# Side-chain changes in a minibinder against a bacterial HMA domain

The target was a bacterial HMA domain-containing protein.

Target sequence: MTKIAVPDMMCENCVKRITNALTEADLKFSVSLEEKTVTIDGCENCVKTAVSELEDLGFTPEIP

Starting binder: GLPSPKVAMAIRIAKRQVNKDPELLIDKAEAMLKEFTVDEIEEARELVDEAIREEAGEELAEFVIKKLDDVFDKALEEAEKREQ

Structure prediction before any mutation:
């Protein structure tokens, strides 16, 4: 499992947008607003897809 | 000099979000400013407006800045209460 830091995850609407995008990408994930992290369960390609989705939403994920 | 770390993040969010999702920009600003001091809010207001004008077309920039005026006004009022 890979944790992706998302320091600009500030609000519940942030969580909703991330959740919708990663669900639509058919990824296995969890989102923590408290930690400001997205955790991906999967391979390197799954992590790269998640990073791309976060960037497309305007977030600034820190590449693990 | 350089803006504070909190204000630098606010500028970064404005630049990245305004053309992608202006409503989310407003939501992020509202949440973020609750933790800002009066001084940080005053600094951020000017710099965020400038960042939005640089990144967005005139119509979008004016729309977002007008919405953010309400957010900044409320945040400043709340911060003034906390600091008294």
């Amino acid at each position: 499992m890979t944790k992706i830091a998302v320091p600009d995850m500030m609000c519940e609407n942030c969580v909703k947008r991330i959740t919708n995008a990663l669900t639509e990408a058919d990824l296995k994930f969890s989102v923590s607003l408290e930690e400001k992290t997205v955790t991906i369960d999967g391979c390197e390609n799954c992590v790269k897809t998640a990073v791309s989705e976060l960037e497309d939403l305007g977030f600034t994920p820190e590449i693990p | 000099g350089l803006p504070s770390p909190k204000v630098a993040m606010a500028i970064r969010i404005a630049k990245r979000q305004v053309n992608k999702d202006p409503e989310l920009l407003i939501d992020k600003a509202e949440a973020m400013l609750k933790e800002f001091t009066v001084d940080e809010i005053e600094e951020a207001r000017e710099l965020v407006d400038e960042a939005i004008r640089e990144e967005a077309g005139e119509e979008l920039a004016e729309f977002v800045i007008k919405k953010l005026d309400d957010v900044f006004d409320k945040a400043l009022e709340e911060a003034e209460k906390r600091e008294q």

Every structure and outcome here reflects how a prediction model saw the interface, and none was measured in a lab.

## The target-facing sides of helices 1 and 2

Round 1 paired I13→L in binder helix 1 with D27→E in helix 2, and predicted affinity decreased sharply. I13 had rested against target D8, while D27 had hydrogen-bonded to target N13. The variant could not be placed reliably on the target. Both changes preserve chemical character, so branching or reach may have mattered.

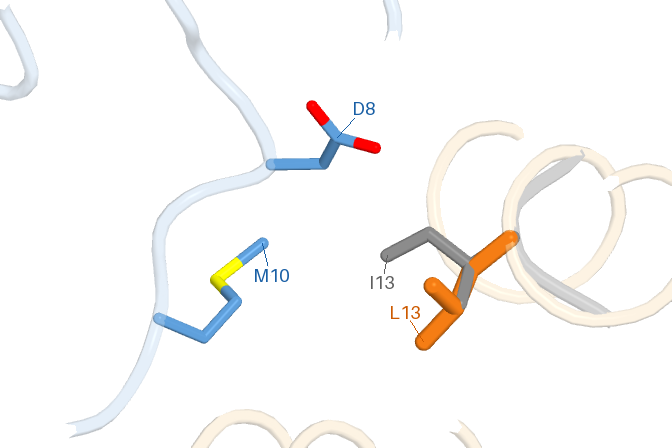
I13→L overlaid on the parent's pose, with the old side chain in gray, the new one in orange, and target D8 and M10 in blue. Only one of the repeated predictions is pictured each time, with dashes for its possible hydrogen bonds; the description keeps to bonds found in a majority of the models.

Round 2 made R12→S and Q17→L in helix 1, with a large decrease in predicted affinity. R12 had touched target T60, and Q17 had hydrogen-bonded to the backbone of target L57 while lying against G58. No dependable binding mode emerged. Leucine's side chain cannot form hydrogen bonds, which is one plausible cause.

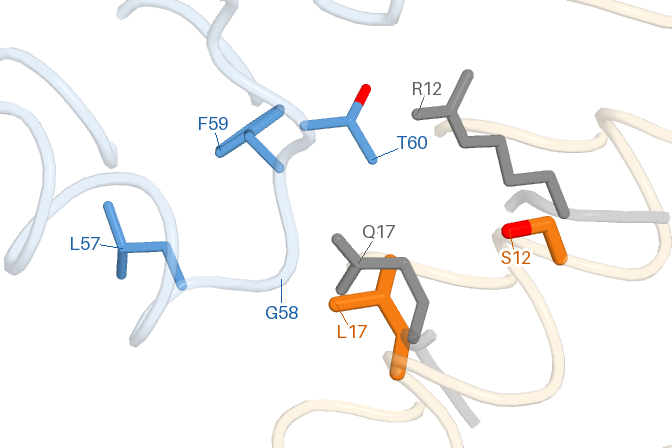
Q17→L and R12→S beside target L57, G58, F59 and T60.

## The interface rim and outer surfaces

With K20→R in helix 1 and E54→R in helix 3, round 3 increased predicted affinity. R20 lay against target G58 just as the lysine had, and position 54 had no consistent contact before or after. The contacts did not explain the gain, though added positive charge might suit acidic target residues such as E55 and D56. This variant became the parent sequence, the base for subsequent changes.

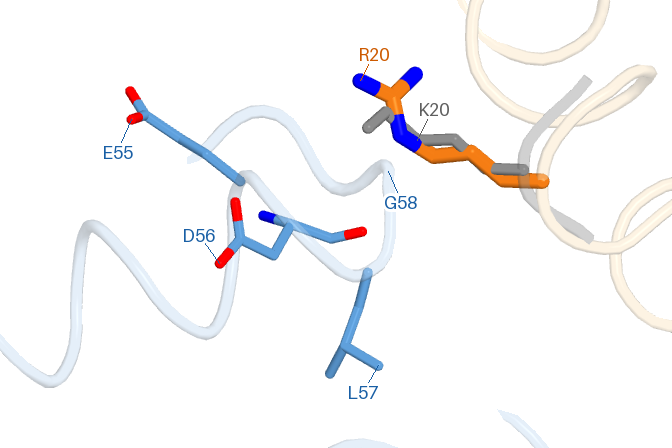
K20→R near target E55, D56, L57 and G58.

Round 4 introduced L2→P in the N-terminal loop and F63→K in helix 4, and predicted affinity increased. Neither position engaged the target steadily in either version, so any benefit was probably indirect, perhaps through the binder's own fold or surface. Both changes joined the parent sequence.

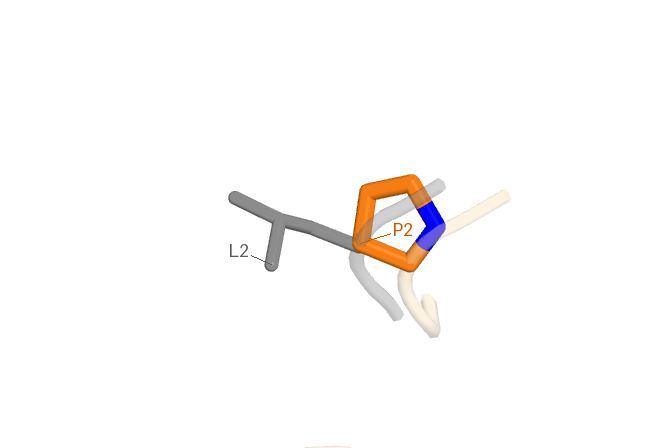
L2→P, with no target residue near enough to draw.

## Facing the target loops around M10 and G58

Round 5 combined Q17→L with A31→S in helix 2. Predicted affinity decreased steeply. In the parent sequence, Q17 now hydrogen-bonded to the backbones of both target L57 and G58, and A31 sat against target M10. The variant's placement was uncertain. It may have suffered from losing the amide, from putting a hydroxyl beside a nonpolar methionine, or from both.

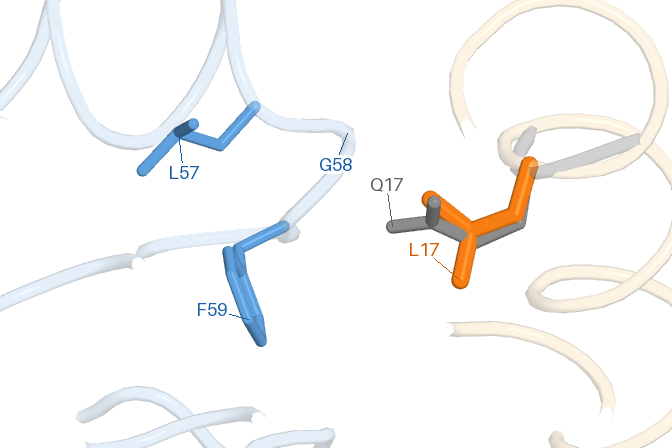
Q17→L superimposed on the parent's pose, with target L57, G58 and F59.

I13→L and D27→N, in round 6, greatly decreased predicted affinity. I13 had touched target D8 and M10, and D27 had bonded to target N13. No convincing complex was modelled. Asparagine is close to aspartate in size but is neutral and usually a weaker hydrogen-bond acceptor. However, I13→L was shared with round 1 and could account for both results.

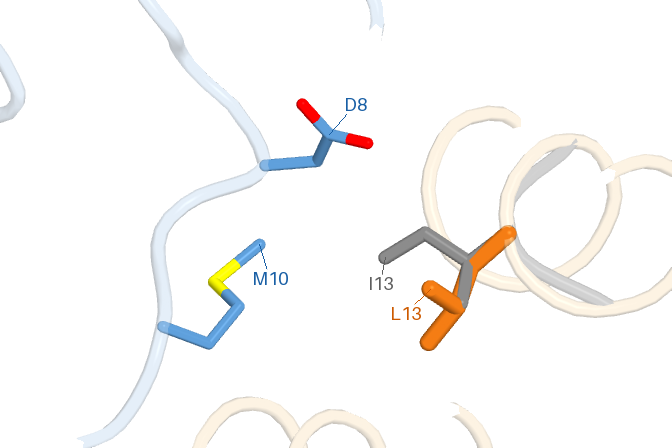
I13→L laid over the parent's pose near target D8 and M10.

Round 7 tried M9→L and Q17→L in helix 1, and predicted affinity decreased substantially. Binder M9 had leaned on target P7, and Q17 had bonded to the target backbone at L57 and G58. The variant had no trustworthy pose. The recurrence of Q17→L with different partners cast suspicion on it, although it was not tested alone.

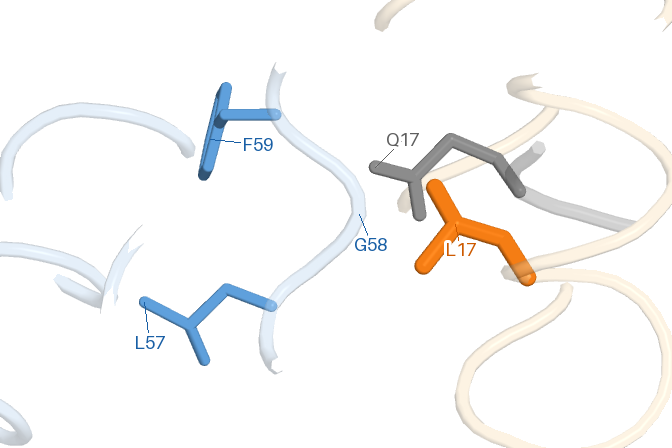
Q17→L next to target L57, G58 and F59.

In round 8, R16→M in helix 1 and M32→K in helix 2 brought a large decrease in predicted affinity. R16 had hydrogen-bonded to the backbone of target G58 and F59 and lain along T60, while M32 had met target M10. The new contacts could not be assigned reliably. Methionine lacks arginine's hydrogen-bond donors, and lysine brings charge to a nonpolar contact, so either could have been responsible.

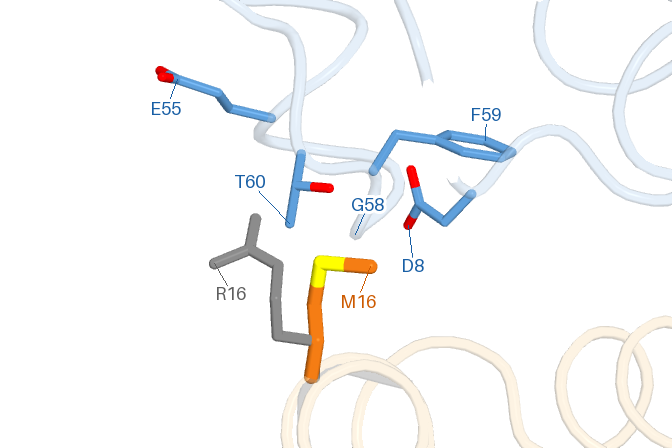
R16→M overlaid on the parent's pose, with target D8, E55, G58, F59 and T60.

Round 9 made R16→E and R20→H, and predicted affinity decreased sharply. E16 still touched target T60, but the backbone bonds to target G58 and F59 were gone. H20 kept the contact with target G58 and added L57. Glutamate cannot donate to backbone carbonyls, which suggested that position 16 needed to do more than fill space.

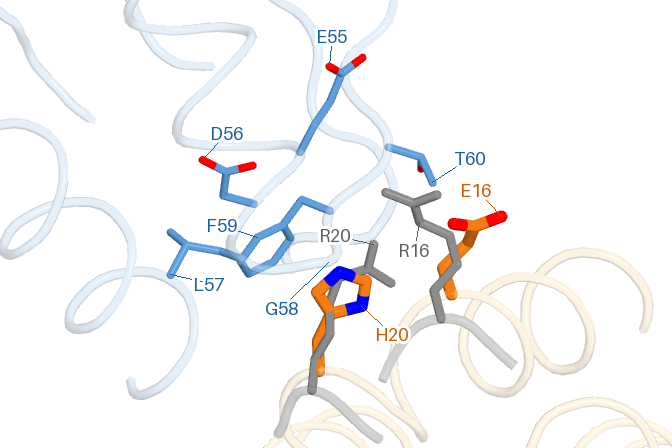
R16→E and R20→H along target residues E55 through T60.

R16→M came with R20→Y in round 10, where predicted affinity decreased heavily. Both arginines had contacted target G58, and their replacements yielded no credible docking arrangement. Loss of the R16 hydrogen bonds again fitted the result, though a bulky ring at position 20 might have contributed.

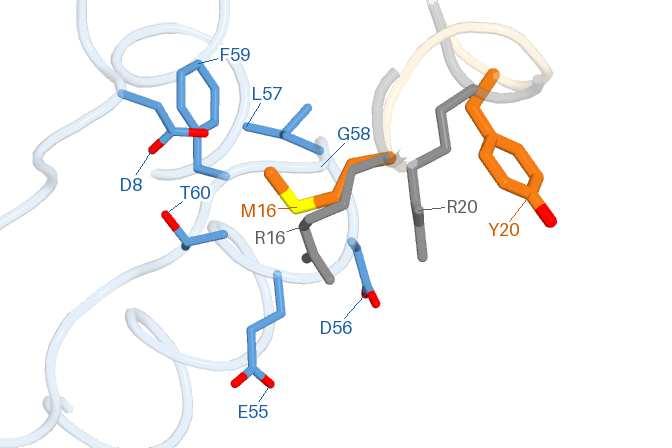
R16→M and R20→Y on the parent's pose, near target D8 and E55 through T60.

Round 11 paired Q17→L with D27→S, giving a steep decrease in predicted affinity. The original residues had hydrogen-bonded to separate target patches, Q17 to L57 and G58, and D27 to N13. The variant's position was unresolved. Serine may have been too short to reach N13, but Q17→L had already accompanied large decreases without it.

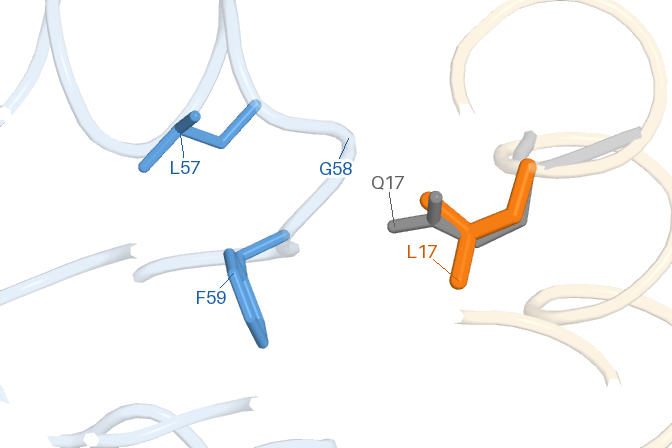
Q17→L placed on the parent's pose beside target L57, G58 and F59.

Round 12 put K28→Y and A31→M into helix 2. Predicted affinity decreased greatly. K28 had formed a salt bridge with target D8 while nestling against target M10, C14 and F59, and A31 had also touched M10. No reliable pose was found. Tyrosine lacks the charge for that bridge, and two bulkier residues may have crowded the target methionine.

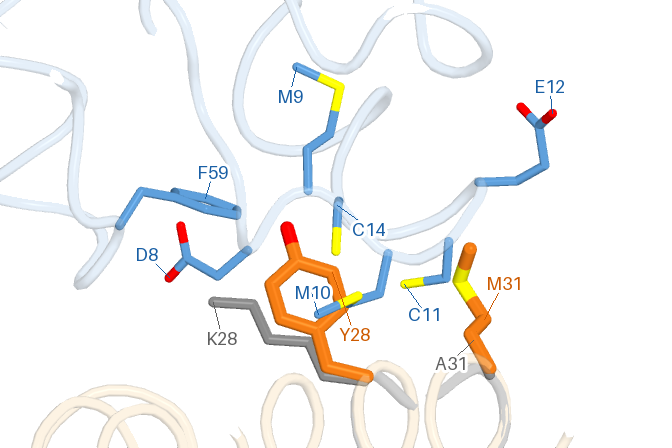
K28→Y and A31→M overlaid on the parent's pose, with target residues including D8, M10, C14 and F59.

After R16→I and A31→G in round 13, predicted affinity decreased by a wide margin. I16 touched target G58 but made neither of arginine's backbone bonds, and G31 only grazed target M10. Binder L24 also lost contact with target N13. A new hydrogen bond from R20 to the backbone of target D56 apparently did not compensate. Glycine may also have loosened helix 2.

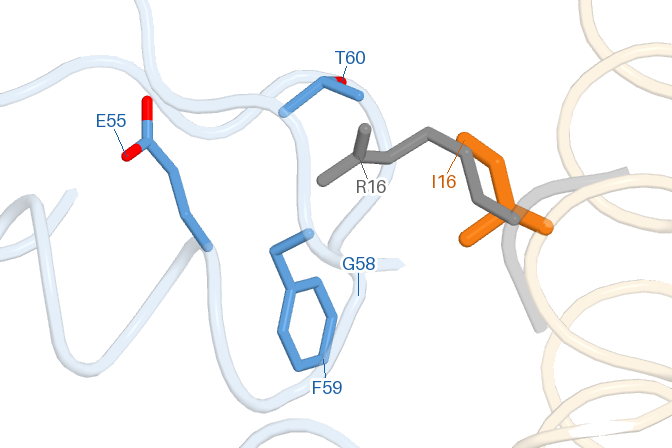
R16→I near target E55, G58, F59 and T60.

Round 14 combined K28→I with E83→L in helix 4, and predicted affinity decreased. I28 retained contact with target M10 and C14 but lost F59 and the D8 salt bridge, while position 83 had no steady contact either way. Elsewhere, binder M9 let go of target P7 and Q17 of target G58, although R20 gained a bond to the backbone of target D56. The decrease was milder than in round 12, possibly because isoleucine preserved part of lysine's nonpolar role.

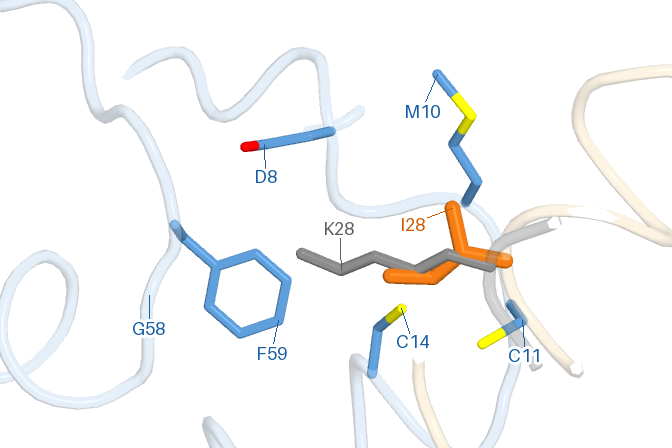
K28→I among target D8, M10, C11, C14, G58 and F59.

## The flanks near target T60 and N13

Round 15 made R12→N in helix 1 and K67→E in helix 4, and predicted affinity increased. N12 scarcely reached target T60, where arginine had rested, and position 67 had no lasting contact before or after. Q17 also lost its bond to the backbone of target G58. These losses did not explain the gain, but they suggested that both interactions were dispensable. The two changes entered the parent sequence.

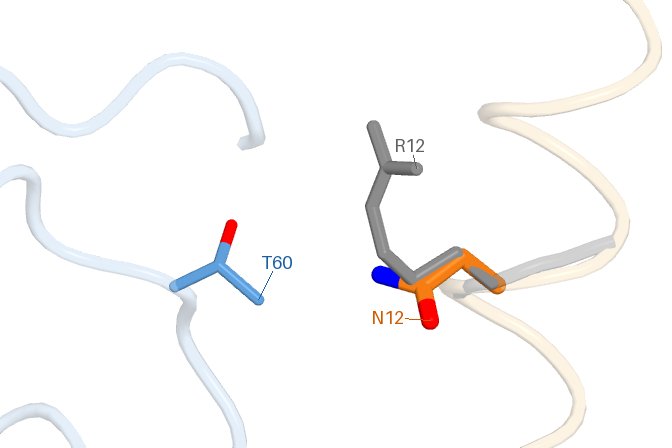
R12→N beside target T60.

R20→P and D27→N, in round 16, sharply decreased predicted affinity. R20 had lain against target G58 and D27 had bonded to target N13, whereas the variant could not be positioned with any certainty. Proline lacks a backbone NH and may have distorted the end of helix 1, and neutralizing D27 may have added to the cost. The parent sequence stayed as it was.

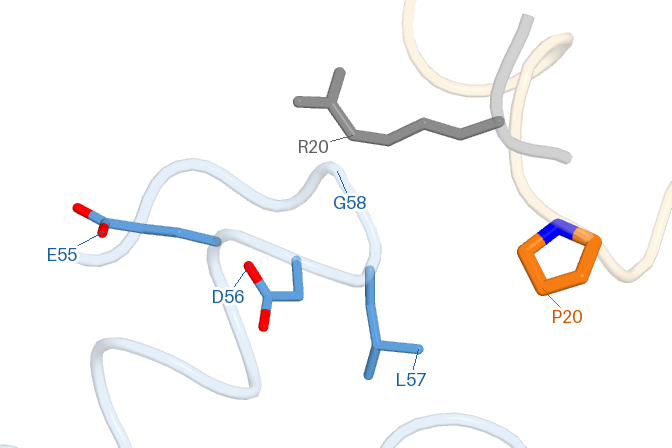
R20→P superimposed on the parent's pose, with target E55, D56, L57 and G58.

## The whole interface

The best design came from round 15 and carried L2→P, R12→N, K20→R, E54→R, F63→K and K67→E. Its interface was confidently modelled, and its predicted affinity was far above that of the starting binder.

Final sequence: GPPSPKVAMAINIAKRQVNRDPELLIDKAEAMLKEFTVDEIEEARELVDEAIRREAGEELAEKVIKELDDVFDKALEEAEKREQ

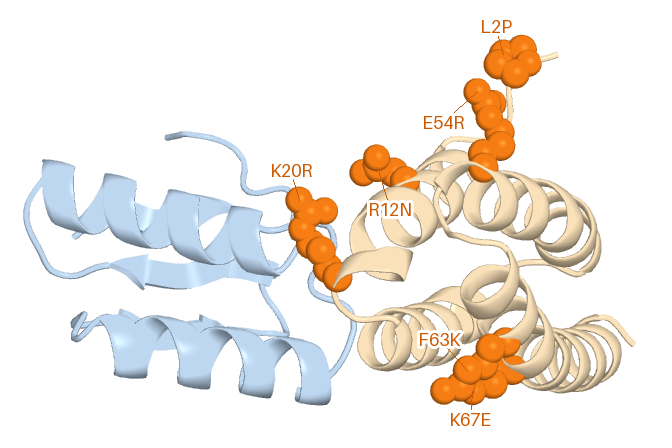
The final complex, with the target in pale blue, the binder in pale orange, and side chains that differ from the start as orange spheres.

On helix 1, the predictions favored hydrogen-bond donors facing the target backbone: R16 for G58 and F59, and Q17 for L57. On helix 2 they favored K28, whose charge paired with target D8 while its long side chain met M10, C14 and F59, and the short acidic D27 opposite target N13. Nonpolar binder residues M9, A31 and M32 surrounded target M10, with the branched I13 nearby against D8. Binder L24 lay against target N13, C14, R17 and F59, and binder D21 formed a salt bridge with target R17, but neither was varied.

Because changes came in pairs, each single-position preference remains an inference. The predictions disfavored variants that removed the donors at 16 or 17, neutralized 27 or 28, altered size or polarity around target M10, or put proline at 20. Even conservative swaps at 13 and 27 fared poorly together. What they favored was keeping those central contacts intact while changing the rim and positions away from the target.